Mutating a nanobody against a CoA-binding domain

The target is a CoA-binding domain-containing protein from the FCB group.

Target sequence: MKQTLVIGATTKEDRYSNRAIRALRSHKHPVIAFGQRAGTVLDVEIETEWNPNWDIETVTLYLGPQNQEGYIDKILALKPNRVIFNPGTENPEFIEKLRAAKIHPEIACTLVMLSVGTY

Starting nanobody, numbered sequentially along the chain like the target: QLQLQESGPGLVKPSETLSLTCTVSGGSVTNRYYIWGWIRQPPGKGLEWIGHILYGVGPIYNPSLENRVTISVDTSKNQFSLKLSSVTAADTAVYYCARDDAYSDSDGPFAVRGQGTLVTVSS

The two are predicted to dock like this:
Amino acid sequence: MKQTLVIGATTKEDRYSNRAIRALRSHKHPVIAFGQRAGTVLDVEIETEWNPNWDIETVTLYLGPQNQEGYIDKILALKPNRVIFNPGTENPEFIEKLRAAKIHPEIACTLVMLSVGTY
Amino acid sequence: QLQLQESGPGLVKPSETLSLTCTVSGGSVTNRYYIWGWIRQPPGKGLEWIGHILYGVGPIYNPSLENRVTISVDTSKNQFSLKLSSVTAADTAVYYCARDDAYSDSDGPFAVRGQGTLVTVSS
Repeated sequence: MKQTLVIGATTKEDRYSNRAIRALRSHKHPVIAFGQRAGTVLDVEIETEWNPNWDIETVTLYLGPQNQEGYIDKILALKPNRVIFNPGTENPEFIEKLRAAKIHPEIACTLVMLSVGTY
Repeated sequence: QLQLQESGPGLVKPSETLSLTCTVSGGSVTNRYYIWGWIRQPPGKGLEWIGHILYGVGPIYNPSLENRVTISVDTSKNQFSLKLSSVTAADTAVYYCARDDAYSDSDGPFAVRGQGTLVTVSS
């Protein structure tokens, strides 16, 4: 089963990445959550160490563009089918690199896509 | 310079809807780097987060209030609003509109906020 990697994961329930993990799990999508602080959201533990062997179909970004730089090459190396840039995370340099690597950059809201069935 | 200004009635009758508007100047409610929120402080109590909204995504509400609260954005007036239905005396508080970073892990509760407006729920 193909997995979603949530980058910017947090246990804080007032944050959109927390809501995204909950929504992905309620739609029965497998989730790997990656963030700065360990914790658990539903049945998903937040990973604080990068694993280059994760098998990822979709990466969904909950990081502002200024915090994405250290992840660009790591995400490219995972070779996901797509990377979703949620509202406010759009990064033209990263999008260009994704296109060059034939990975689909999707400028969309994960929560909206889940709610309307287009995820 | 960013400014947030609350407006709306200071007195609301029990069972009616509390309605407040925040006018944003020196910034845009459509700036998706930020979330736009409401907090309140009941008399003699601490701050309580009500909810916030990210433009283009939609709101997140405090679970204790979510069945009575609506937060929305009016892009034409550069405003966002709070509606809290079925109010009781427990909803009497100073209400603040506020801004926070959408994707920061490190922030405390909404450091950038308006001056606040007292709303009293009374017959």

Every structure and effect on binding here is a computed guess, presumably a reasonable one, and none is measured.

1. P109R is predicted to strengthen binding, and this mutant becomes the current lead. In the binder's CDR3, proline makes no steady contact, whereas arginine forms a salt bridge with target D14 and lies against target R15 despite their like charges. Target R15 also loses a salt bridge to binder D100 and a hydrogen bond to the backbone of binder D101. The new pairing with D14 apparently outweighs these costs.

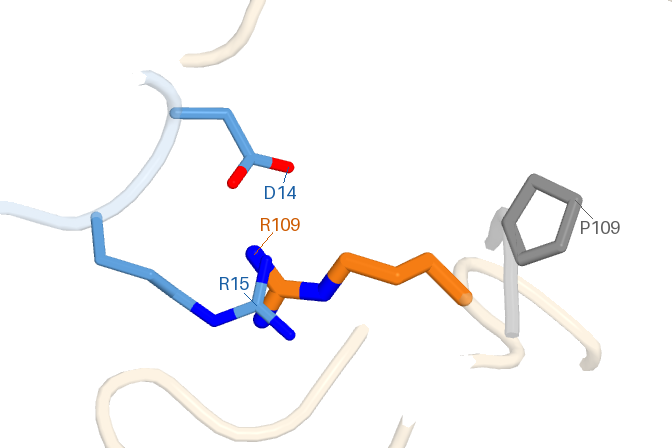
P109R beside target D14 and R15, with the old side chain in gray, the new one in orange and target residues in blue. Dashes in these pictures mark polar contacts in a single prediction; the text goes by what most predictions agree on, which may be fewer bonds.

2. S106Q leaves predicted binding about the same and is not kept. The backbone of this CDR3 serine hydrogen-bonds to target K12 and R15, and with glutamine only the R15 bond remains. A position that works through its main chain may care little which side chain it carries.

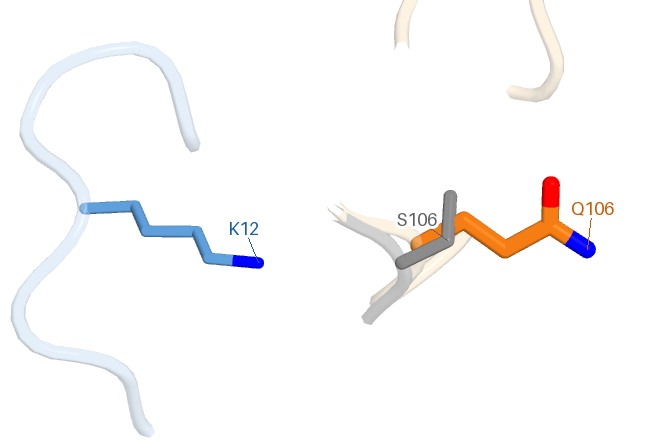
S106Q with target K12.

3. L54Q+D105L is a better predicted binder and takes over as the current lead. In CDR2, glutamine preserves leucine's packing and backbone hydrogen bond with target Y16, while its amide adds a hydrogen bond to the backbone of target P87. In CDR3, position 105 gives up a backbone hydrogen bond to target K12 and now only grazes target Q36, L63 and N67. The added bond is a plausible source of the gain, but this mutant does not separate the two mutations.

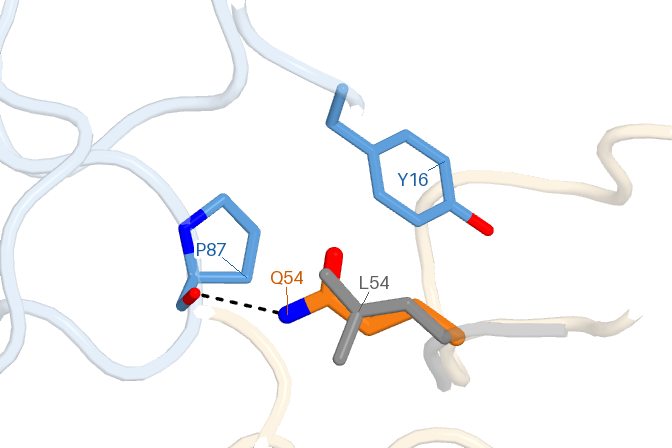
L54Q with target Y16 and P87.

4. Y103W is predicted to bind worse than the current lead. The CDR3 tyrosine rests against target Y62, L63, G88 and T89 and hydrogen-bonds to the backbone of P87. Tryptophan trades the G88 contact for G64 and loses that bond, and the salt bridge from binder R109 to target D14 also disappears. The larger ring probably sits differently enough to disturb other parts of the loop.

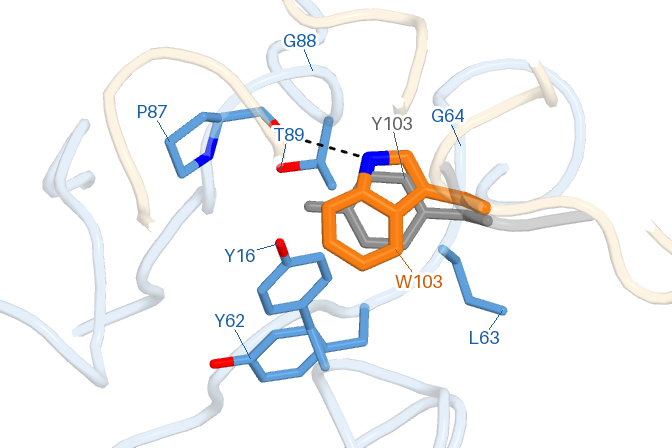
Y103W among target Y62, L63, G64, P87, G88 and T89.

5. Y61E+S104E is expected to hurt binding. Binder position 61 in CDR2 only brushes target R19, before and after. In CDR3, S104 loses its backbone hydrogen bond to target R15, and the glutamate bonds instead to target N67 and the backbone of G64, while binder L105 settles against R15. New hydrogen bonds need not pay for a rearranged loop, although either mutation could be responsible here.

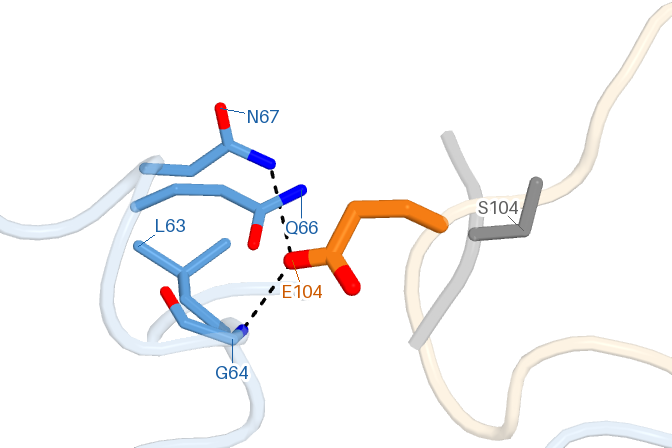
S104E near target L63, G64, Q66 and N67.

6. G56E is about level by the score, so the current lead stands. Glycine and glutamate alike make only marginal contact with target V112 from this CDR2 position, and the added charge finds no partner.

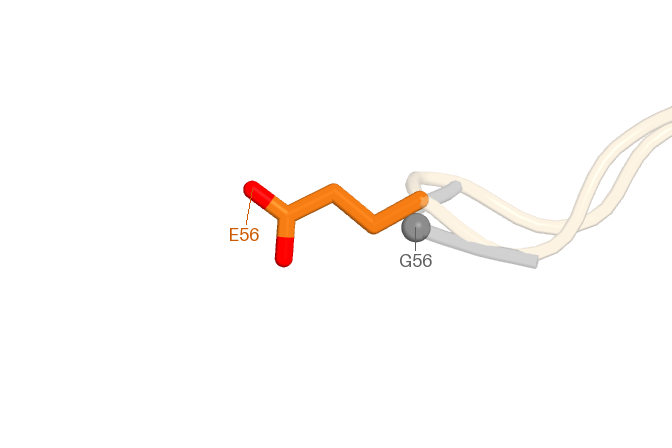
G56E, with no target residue near enough to be drawn.

7. G56Y+Y103W is a poorer predicted binder. The new tyrosine leans on target P87, and binder V57 gains contact with target L111. Tryptophan keeps the hydrogen bond to the P87 backbone this time, though it exchanges target L63 for G64. Meanwhile, P87 loses its packing with binder R32 and its hydrogen bond from binder Q54. Y56 may displace useful neighbours, but Y103W is already unfavorable alone.

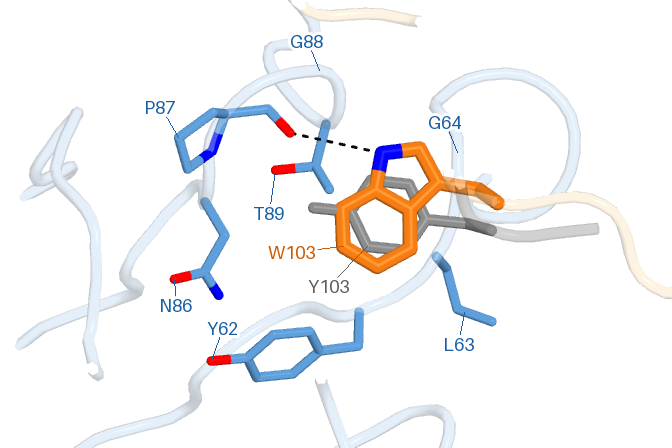
Y103W with target Y62, L63, G64 and the stretch from N86 to T89.

8. I35P+I53L+I60L is far inferior by the score. The mutant cannot be placed reliably on the target, so its contacts are unknown. In the current lead, binder I35 (CDR1) and I53 (CDR2) scarcely reach target Y16, while I60 (CDR2) lies against target D14, Y16 and R19. Proline removes a backbone hydrogen-bond donor and could distort the strand supporting CDR1, but that explanation is untested.

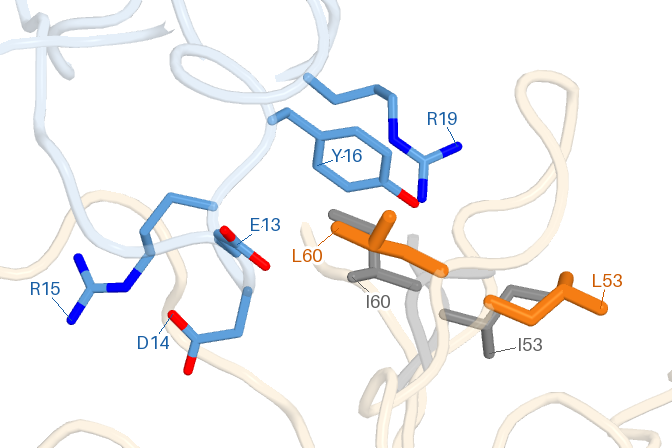
I60L and I53L with target E13, D14, R15, Y16 and R19.

9. R32K+H52Y+G58Q is predicted to bind far worse, again without a trustworthy bound structure. All three original residues contribute contacts: R32 in CDR1 touches target P87, H52 in CDR2 fits against target D14 and Y16 and bonds to the D14 backbone, and the backbone of G58 bonds to Y16. Larger side chains at 52 and 58 may crowd this patch, though no single mutation can be blamed.

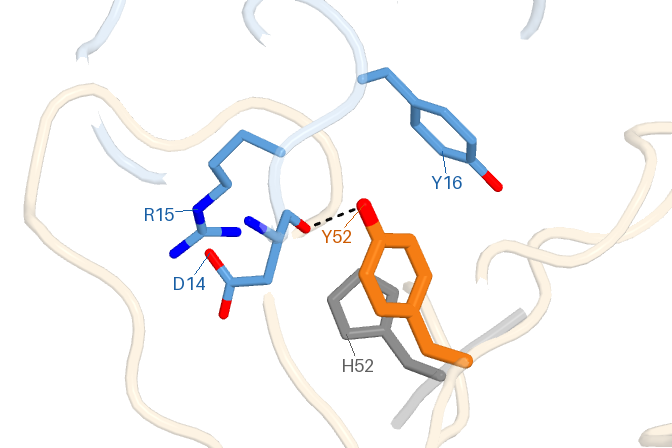
H52Y beside target D14, R15 and Y16.

10. G58H alone is predicted to weaken binding greatly. Its backbone hydrogen bond to target Y16 survives, but binder H52 no longer packs against that tyrosine. So small a change in contacts hardly explains so large a loss. CDR2 may need glycine's small size or backbone freedom here, which would also fit the result for the mutant containing G58Q.

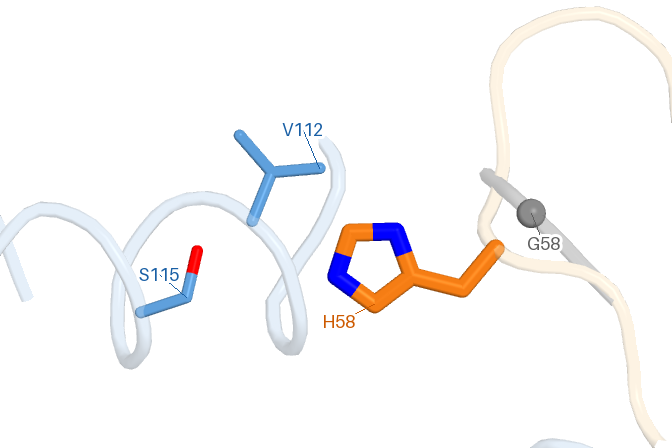
G58H with target V112 and S115.

11. N31D+R32T+G108N is superior by the score and becomes the current lead. Threonine retains the packing against target P87 and adds a hydrogen bond to the backbone of target G88. Binder positions 31 in CDR1 and 108 in CDR3 have no lasting target contact in either form. A short hydroxyl side chain seems well suited to this exposed backbone, although indirect effects from the other two mutations remain possible.

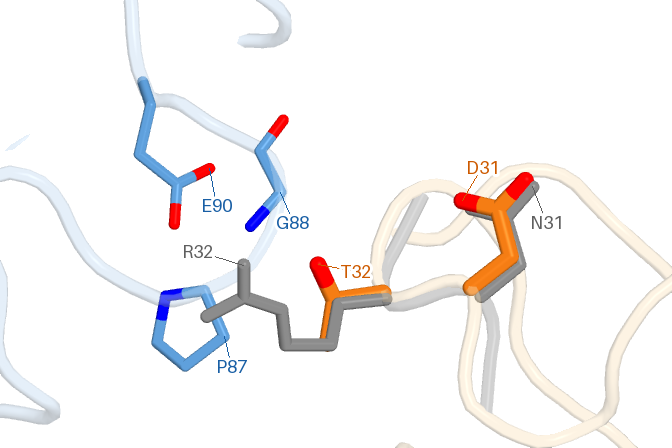
R32T and N31D near target P87, G88 and E90.

12. I60Y+Y103H+D107Q is a far poorer predicted binder, and its placement is too uncertain to assign contacts. The mutations alter three anchors of the current lead: I60 against target D14, Y16 and R19, Y103 between the target loops bearing Y62 and P87, and D107 in a salt bridge with target K12. Extra bulk at 60, a smaller ring at 103 and lost charge at 107 could each contribute.

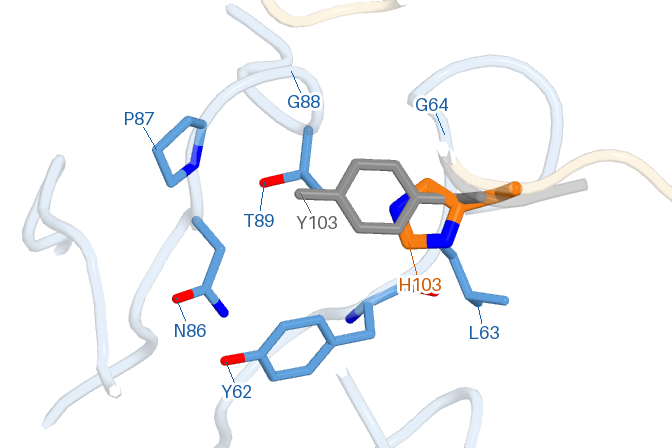
Y103H, laid onto the earlier design's pose, with target Y62, L63, G64 and N86 to T89.

13. L105D makes little difference to predicted binding, and leucine stays. Leucine only skims target Q36, and the restored aspartate is similarly peripheral to target K12 and Q36. This reversal suggests that L54Q supplies the gain in mutant 3, though the surrounding sequence now differs.

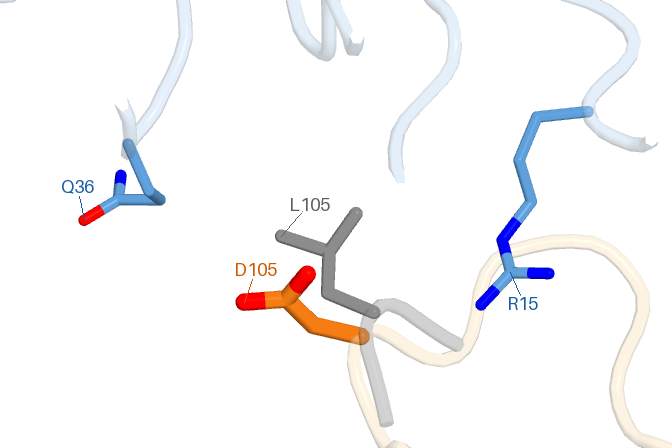
L105D with target R15 and Q36.

14. Y33S+G56I+L105D roughly ties with the current lead by the score and is not carried forward. In CDR1, serine loses tyrosine's hydrogen bond to target Q66 and just brushes G88. Binder I56 gains packing against target P87, and D105 now forms salt bridges with target K12 and R37, plus a backbone hydrogen bond to K12. Gains and losses may cancel, or these salt bridges, absent with L105D alone, may be worth little.

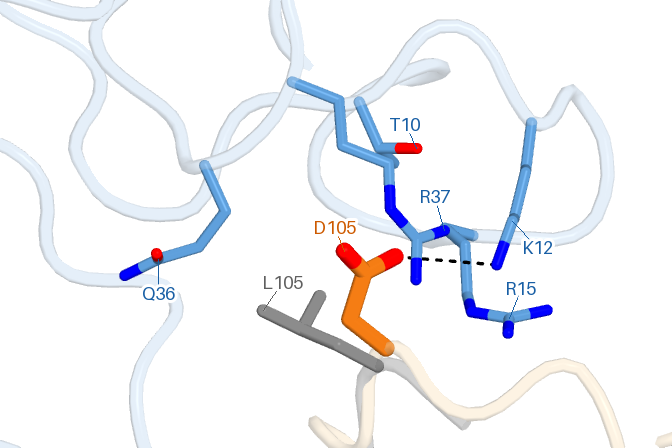
L105D among target T10, K12, R15, Q36 and R37.

15. S104Q is expected neither to help nor to hurt, so serine remains. Both residues hydrogen-bond through their backbone to target R15. Unlike the glutamate in mutant 5, the neutral glutamine preserves this bond, which suggests that side-chain length alone is no obstacle.

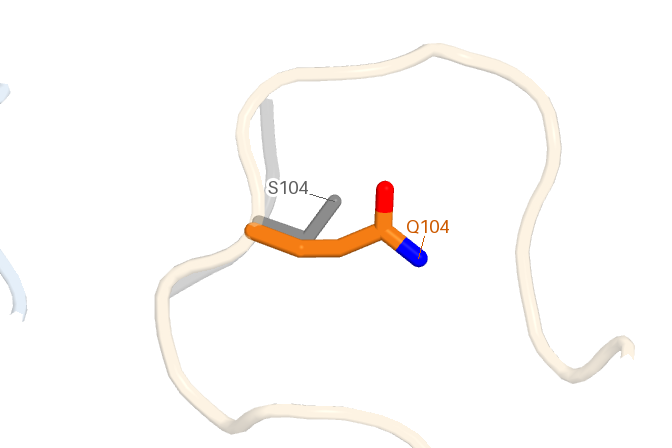
S104Q, with no target residue within drawing distance.

16. I60L is predicted to bind about as well as the current lead, which is retained. Leucine keeps the packing against target Y16 and R19 and swaps D14 for R15, so a similar aliphatic side chain appears to serve. The large loss in mutant 8 therefore probably involves I35P, I53L or the combination.

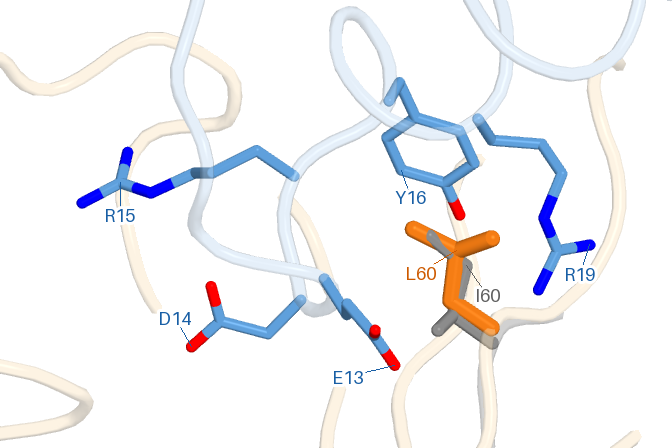
I60L with target E13, D14, R15, Y16 and R19.

The best design overall is mutant 11, which carries N31D+R32T+L54Q+D105L+G108N+P109R. It is predicted to bind far better than the starting nanobody, and its interface is modelled with confidence.

Final sequence: QLQLQESGPGLVKPSETLSLTCTVSGGSVTDTYYIWGWIRQPPGKGLEWIGHIQYGVGPIYNPSLENRVTISVDTSKNQFSLKLSSVTAADTAVYYCARDDAYSLSDNRFAVRGQGTLVTVSS

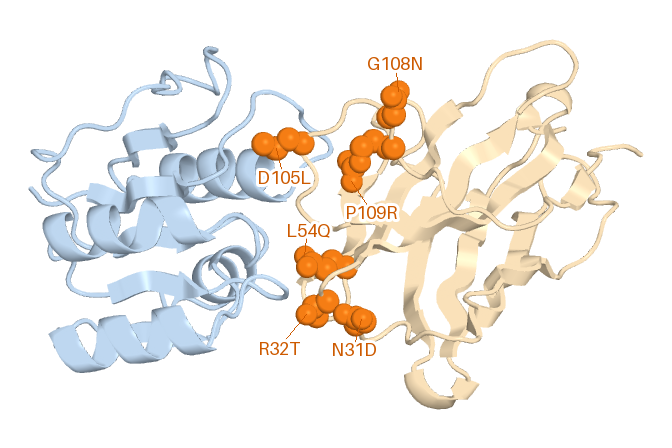
The final complex, with the target in pale blue, the binder in pale orange and side chains that differ from the start as orange spheres.

The predictions favor a binder that holds two regions of this target. At the first, from target K12 to R19, they favor complementary charges: binder R109 for target D14 and binder D107 for target K12. Binder W49, H52, V57 and an aliphatic residue at 60 supply packing around target D14 and Y16. The backbones of binder 104 and 106 bond to target R15, with either serine or glutamine tolerated.

At the second region, around target P87 and G88, the predictions favor side chains that donate hydrogen bonds to the target backbone, as binder T32, Q54 and Y103 do. Y103 also packs against target Y62 and L63, while binder Y33 reaches nearby Q66.

The predictions argue against replacing binder G58 or enlarging Y103 to tryptophan. Proline at 35, tyrosine at 52 or 60, histidine at 103 and glutamate at 104 are suspect, though seen only in combinations. Peripheral binder positions 56 and 105 accept some variety but show no clear predicted gain.